User: The target is an archaeal lipoyl synthase, with this sequence: MIAGEVCTRGCRFCAVGTVRTPPDLDPEEPRELADAVKRMGLSYAVITVVNRDDLSDGGASHYKECIQRVSETNPGVGLELLCSDLDGNLDSLEMLLEGLPLKVFAHNVECVPRLDSVVRDPRASFEQSLKILRYAKEIRPDLMTKTSLMVGLGETDEEISEAMAMVREAGVDMITLGQYLQPSIRHLPIDRFPEPESFADWDGTARGLGFRAVASGPLVRSSYRAGLLWEEAMGGEPVVTRDSTGSAVSHIFSAERATSAKVENP

The starting binder is a nanobody: QVQLQESGGGLVQPGGSLRLSCAASGFTFSKNPMRWYRQAPGEEREFVAFISLSGRFKNYADSVKGRFTISRDNGKNTLYLQMNSLKPEDTAVYFCVADQQGFNLSWGQGTQVTVSS

Where does it sit?

Reply: It lies against a largely helical, acid-rich surface. CDR2 covers the target's Leu90, Glu94, Glu98 and Ile139, CDR1 meets Tyr135 and Glu138, and CDR3 reaches Leu130, Lys131 and Arg134. Numbering is sequential along each chain, without an antibody scheme. All structures and outcomes here are computational predictions, and none comes from an assay. Each step is compared with the baseline, the best design up to that point.

User: What does Pro33Asp + Ser54Asp do to binding?

Reply: Binding is predicted to become much weaker. In the baseline, the binder's Pro33 rests against the target's Tyr135, and Ser54 hydrogen-bonds to Glu94. The variant cannot be placed reliably, so its contacts are unknown. Two new carboxylates facing an acidic surface could well be repelled, but their effects cannot be separated.

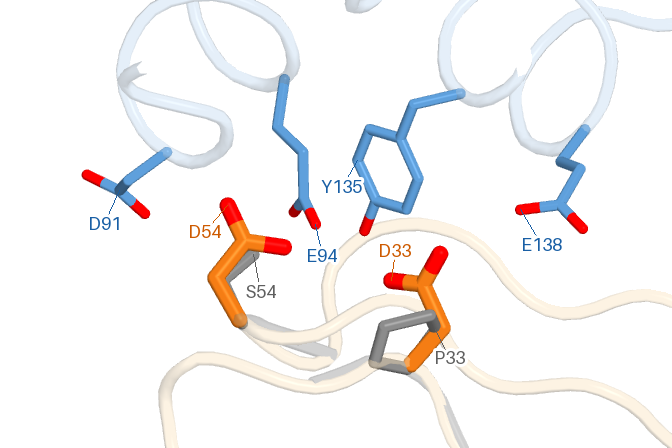
Pro33Asp + Ser54Asp, laid onto the earlier pose near Asp91, Glu94, Tyr135 and Glu138, with old side chains gray, new ones orange and target residues blue. Only one of the repeated predictions is pictured each time, with dashes for its possible hydrogen bonds; the discussion ignores those that don't recur across predictions.

User: Could Pro33Asn + Gly102Ala weaken the interaction?

Reply: Yes, the model suggests it does. Asn33 stays against the target's Tyr135 and adds hydrogen bonds to Tyr135 and Glu138, while Ala102 in CDR3, like the glycine, finds no lasting contact. These contacts don't explain the decline, though losing proline's rigidity may matter.

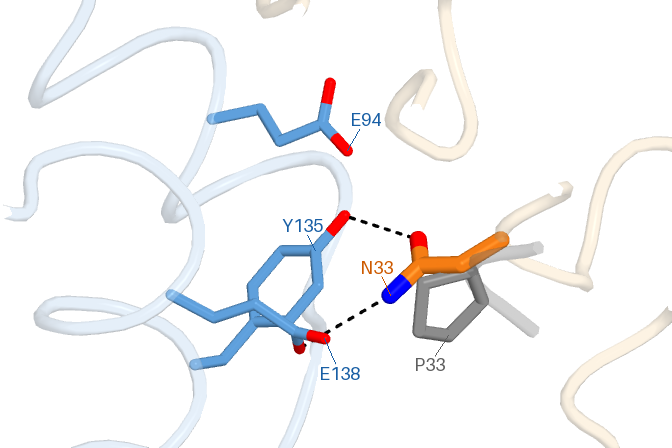
Pro33Asn with the target's Glu94, Tyr135 and Glu138.

User: Is the nanobody a worse binder than the baseline after Gly55Arg + Arg56His?

Reply: Yes, it is predicted to bind worse. The binder's Arg56 forms salt bridges with the target's Glu94 and Glu98, whereas the shorter, mostly neutral histidine only touches and hydrogen-bonds to Glu98. Arg55 gains no stable partner, so moving the charge one place along does not appear to replace those bridges.

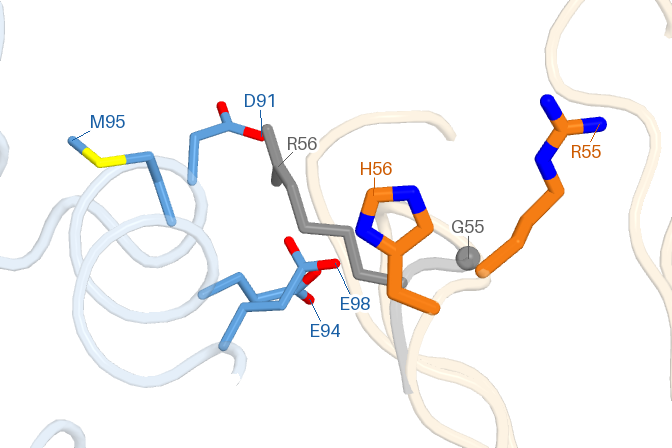
Gly55Arg + Arg56His with the target's Asp91, Glu94, Met95 and Glu98.

User: Is Phe50Tyr + Leu53Gln likely to harm binding?

Reply: Yes, it is expected to be harmful. In CDR2, Tyr50 gains a hydrogen bond to the target's Glu138 but loses phenylalanine's contact with Ile139. Gln53 hydrogen-bonds to Asp91 but gives up leucine's packing against Leu90, Asp91, Glu94 and Tyr135. Both trade packing for polar bonds, plausibly a poor exchange when water can supply such bonds too.

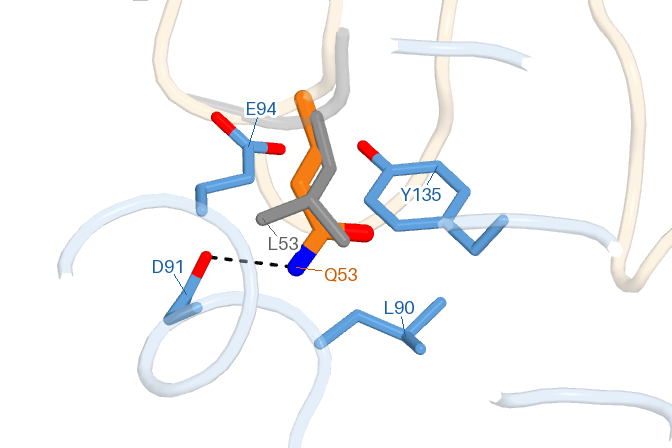
Leu53Gln with the target's Leu90, Asp91, Glu94 and Tyr135.

User: What consequence does Gly102Val have?

Reply: Predicted binding becomes stronger. Where glycine has no regular partner, valine nestles against the target's Leu130 and Lys131, and its backbone hydrogen-bonds to Arg134. Nearby, the binder's Asp99 gains a salt bridge with Arg134 and Phe103 reaches Met166, although CDR2 sheds some packing. The branched side chain probably fills a gap and steadies CDR3. This design becomes the baseline.

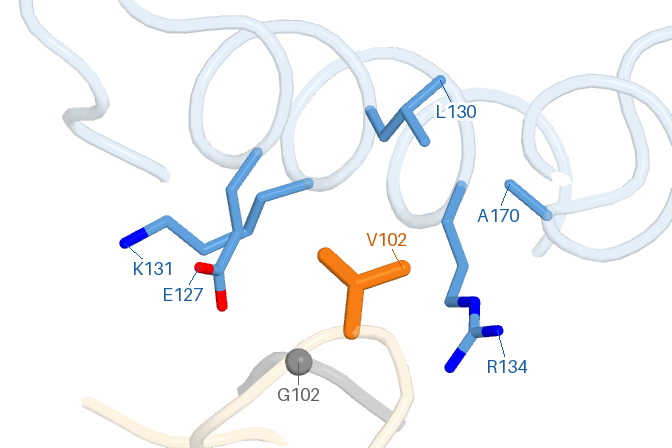
Gly102Val with the target's Glu127, Leu130, Lys131, Arg134 and Ala170.

User: Could Leu53Ile + Phe57Tyr weaken the interaction?

Reply: That is unlikely, as the pair is predicted to strengthen it. Ile53 keeps leucine's contacts with the target's Leu90, Asp91 and Tyr135. Tyr57 still lies against Glu94 and Ile139 but leaves Glu98. The binder's Pro33 now touches Leu90 and Ser52 touches Tyr135, hinting at a snugger fit, though neither substitution can be credited alone. Both are carried forward.

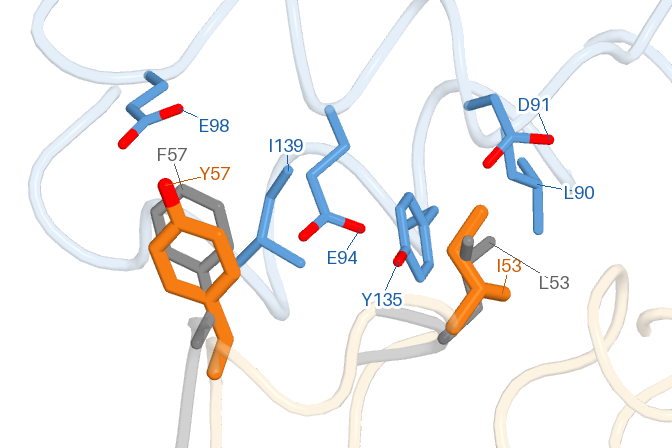
Leu53Ile + Phe57Tyr with the target's Leu90, Asp91, Glu94, Glu98, Tyr135 and Ile139.

User: Does Val102Tyr make a worse binder than the baseline?

Reply: Yes, modelled binding is worse. Tyrosine keeps contact with the target's Leu130 and Arg134 and adds packing against Glu127 and Ala170. However, it loses Lys131 and the backbone hydrogen bond to Arg134, leaving the one to Glu127. The ring may be too bulky for the loop to sit as it does with valine.

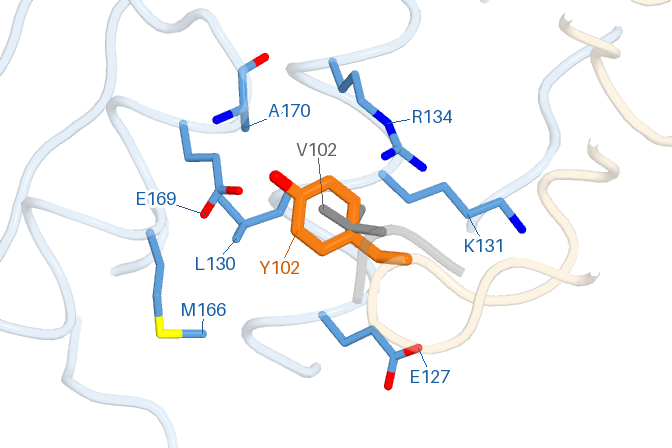
Val102Tyr with the target's Glu127, Leu130, Lys131, Arg134 and Ala170.

User: Is Leu105Asp likely to be harmful?

Reply: No, it is predicted to be about neutral. Leu105 in CDR3 only grazes the target's Arg134, and aspartate forms a salt bridge with it. An exposed ion pair may do little more than repay the cost of displacing water. The baseline keeps leucine.

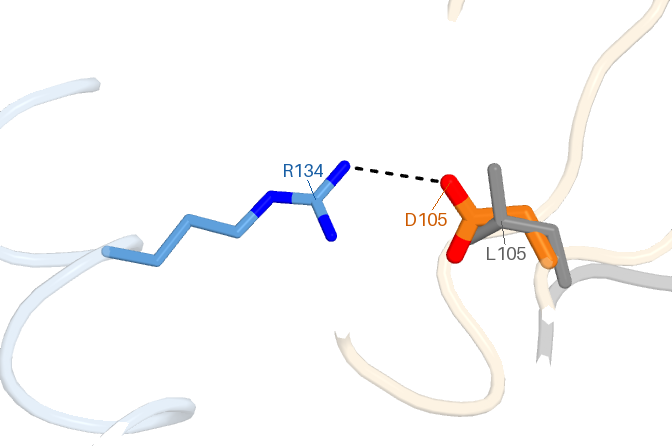
Leu105Asp with the target's Arg134.

User: How does Val102Arg affect binding?

Reply: Computed binding becomes much weaker. Arginine holds only the target's Glu127, losing valine's packing against Leu130, Lys131 and Arg134 and the backbone bond to Arg134. A long, positive side chain seems ill suited to a spot bordered by a leucine and two basic residues.

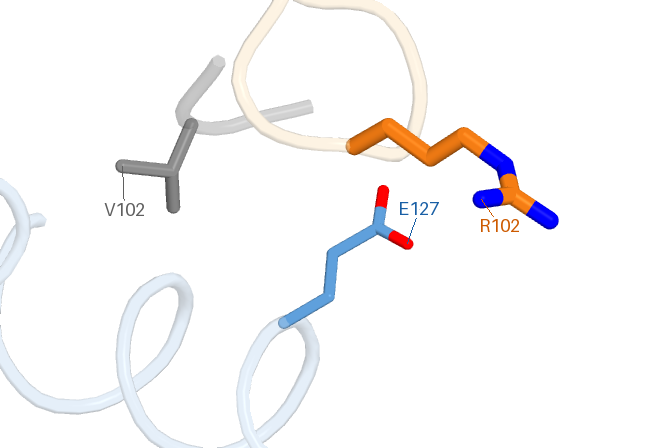
Val102Arg with the target's Glu127, the old binder laid onto the new pose.

User: Might Asn59Ile + Phe103Ile weaken the interaction?

Reply: Yes, it is predicted to weaken it greatly. The binder's Asn59 hydrogen-bonds to the backbone of the target's Glu138, while isoleucine can only lean on that residue. Phe103 lies against Phe126, Leu130 and Met166, but the shorter Ile103 merely brushes Glu127 and Met166. Either loss could account for the drop.

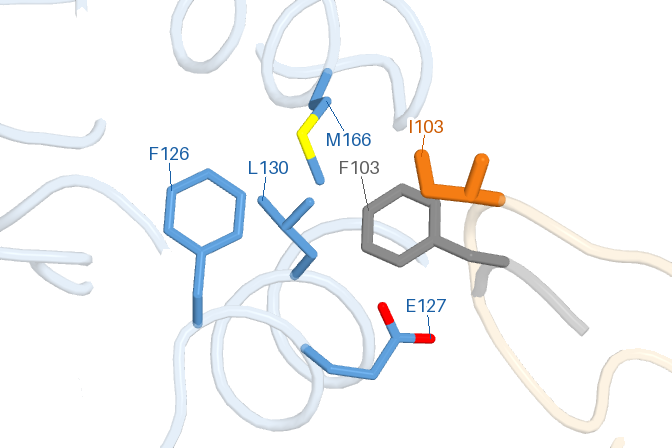
Phe103Ile with the target's Phe126, Glu127, Leu130 and Met166.

User: Is the binder worse than the baseline after Phe103Arg + Leu105Asp?

Reply: No, it is expected to bind better. Arg103 leaves the target's Phe126 and Leu130 but stays against Met166 and forms salt bridges with Glu162 and Glu169. Asp105 again pairs with Arg134, while the binder's Val102 gains Ala170 and loses Lys131 and its backbone bond to Arg134. Since Leu105Asp alone is about neutral, the gain probably comes from the arginine, possibly with the aspartate's help. Both join the baseline.

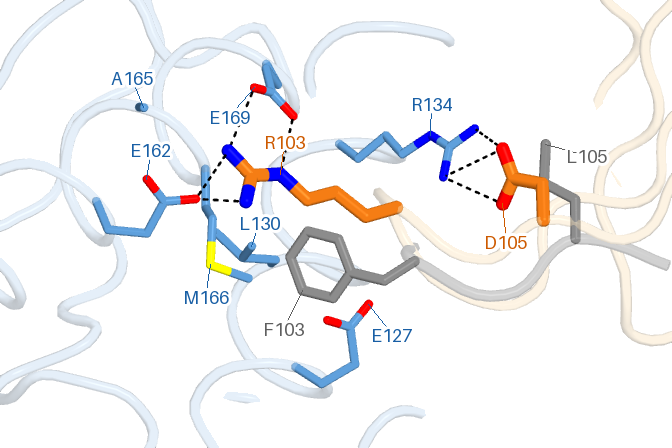
Phe103Arg + Leu105Asp with the target's Leu130, Arg134, Glu162, Met166 and Glu169.

User: Is Arg35Thr + Val102Lys likely to harm binding?

Reply: Yes, the predicted harm is large. The binder's Arg35 forms a salt bridge with the target's Glu138, despite lying near the like-charged Arg134, and threonine holds neither. Lys102 loses all of valine's contacts, and the binder's Asp99 and Gln101 lose their partners too. This echoes Val102Arg, though the missing Arg35 bridge may contribute.

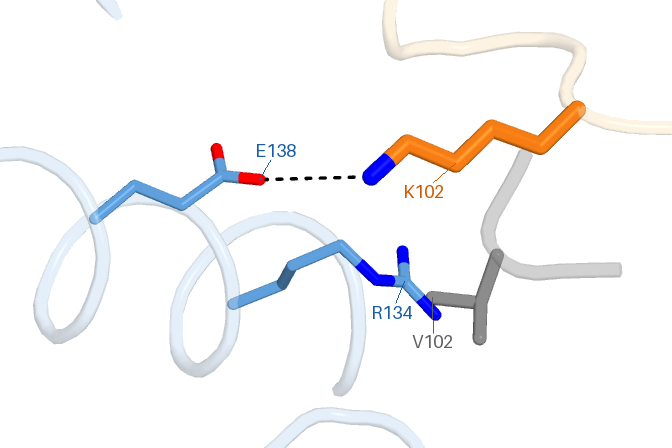
Val102Lys with the target's Arg134 and Glu138, the old binder laid onto the new pose.

User: What consequence does Arg35Ser + Ser54Asp have?

Reply: Binding is predicted to become far weaker, and the model finds no trustworthy placement. Serine cannot replace Arg35's salt bridge to the target's Glu138, and Asp54 would put a negative charge where serine hydrogen-bonds to Glu94. Both variants with Asp54 lack a reliable pose, which suggests repulsion, but each carries another substitution.

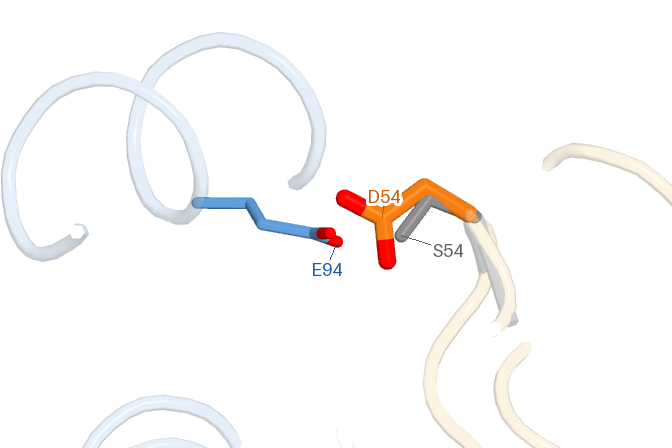
Ser54Asp, laid onto the earlier pose beside the target's Glu94.

User: Could Arg56Gly + Asp105Leu weaken the interaction?

Reply: Yes, it likely weakens it sharply, according to the model. Gly56 forfeits the salt bridges to the target's Glu94 and Glu98, and Leu105 forfeits the one to Arg134. The binder's Arg103 also lets go of Glu162. A few contacts gained by Ser52 and Val102 apparently cannot offset losses in both CDR2 and CDR3.

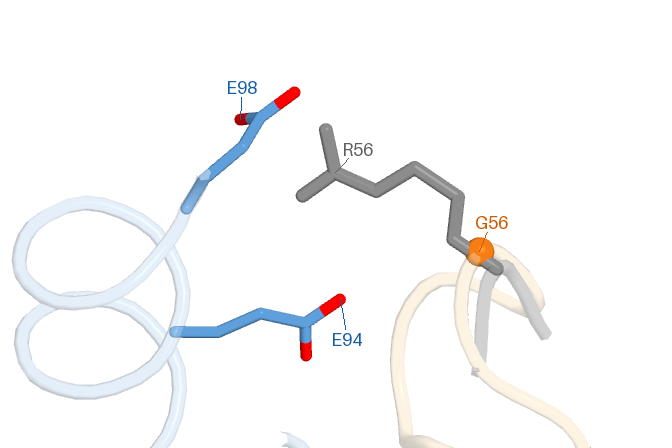
Arg56Gly with the target's Glu94 and Glu98.

User: Does Phe50Met + Asp105Ser leave a worse binder than the baseline?

Reply: Yes, predicted binding is far worse. Met50 keeps phenylalanine's contacts with the target's Tyr135 and Glu138 but misses Ile139, and Ser105 does not hold Arg134. As in the previous step, the binder's Arg103 loses Glu162 when Asp105 goes. The aspartate may therefore help position CDR3, although the change at 50 could also explain the decline.

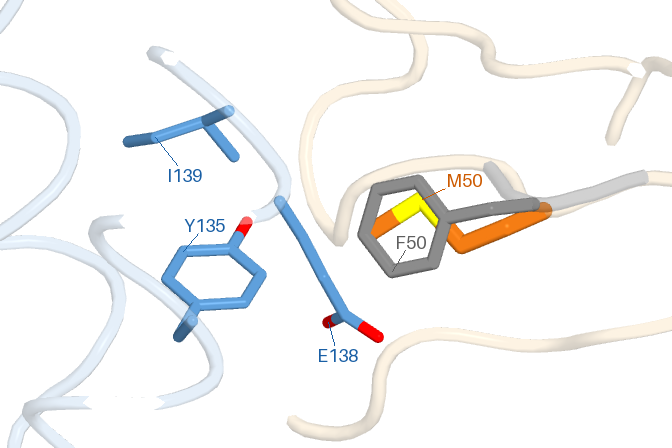
Phe50Met with the target's Tyr135, Glu138 and Ile139.

User: Which design is best overall?

Reply: It is the one carrying Leu53Ile + Phe57Tyr + Gly102Val + Phe103Arg + Leu105Asp. It is predicted to bind far better than the start, and its interface is modelled with confidence.

Its sequence is: QVQLQESGGGLVQPGGSLRLSCAASGFTFSKNPMRWYRQAPGEEREFVAFISISGRYKNYADSVKGRFTISRDNGKNTLYLQMNSLKPEDTAVYFCVADQQVRNDSWGQGTQVTVSS

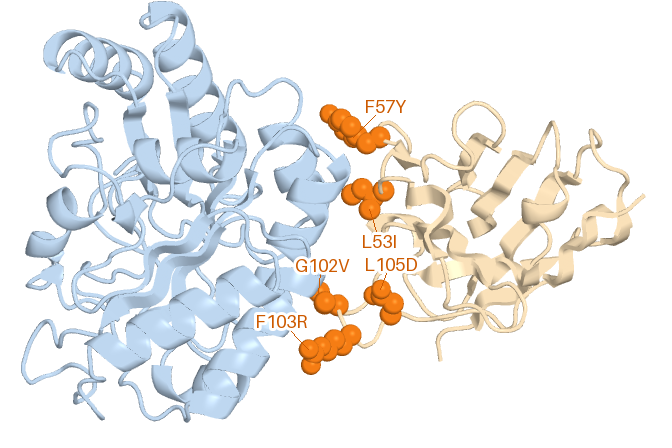
The final complex, with the target pale blue, the binder pale orange and side chains that differ from the start as orange spheres.

User: What does this target want from a binder?

Reply: The predictions favor a nonpolar core ringed by well-placed charges. The binder's Pro33, Phe50, Ile53 and Tyr57 together cover the target's Leu90, Tyr135 and Ile139, and position 102 does best with a compact, nonpolar valine against Leu130. Around these, the favored design has arginines at 35 for Glu138, at 56 for Glu94 and Glu98, and at 103 for Glu162 and Glu169, plus Lys31 for Asp91. Aspartates at 99 and 105 meet Arg134, while Ser54 and Asn59 supply neutral hydrogen bonds to Glu94 and Glu138.

The predictions most clearly disfavor tyrosine or arginine at 102. With less certainty, because the substitutions come in pairs, they also argue against lysine there, acids at 33 or 54, removing Arg35, Arg56 or Asp105, and trading the packing at 50 and 53 for hydrogen bonds.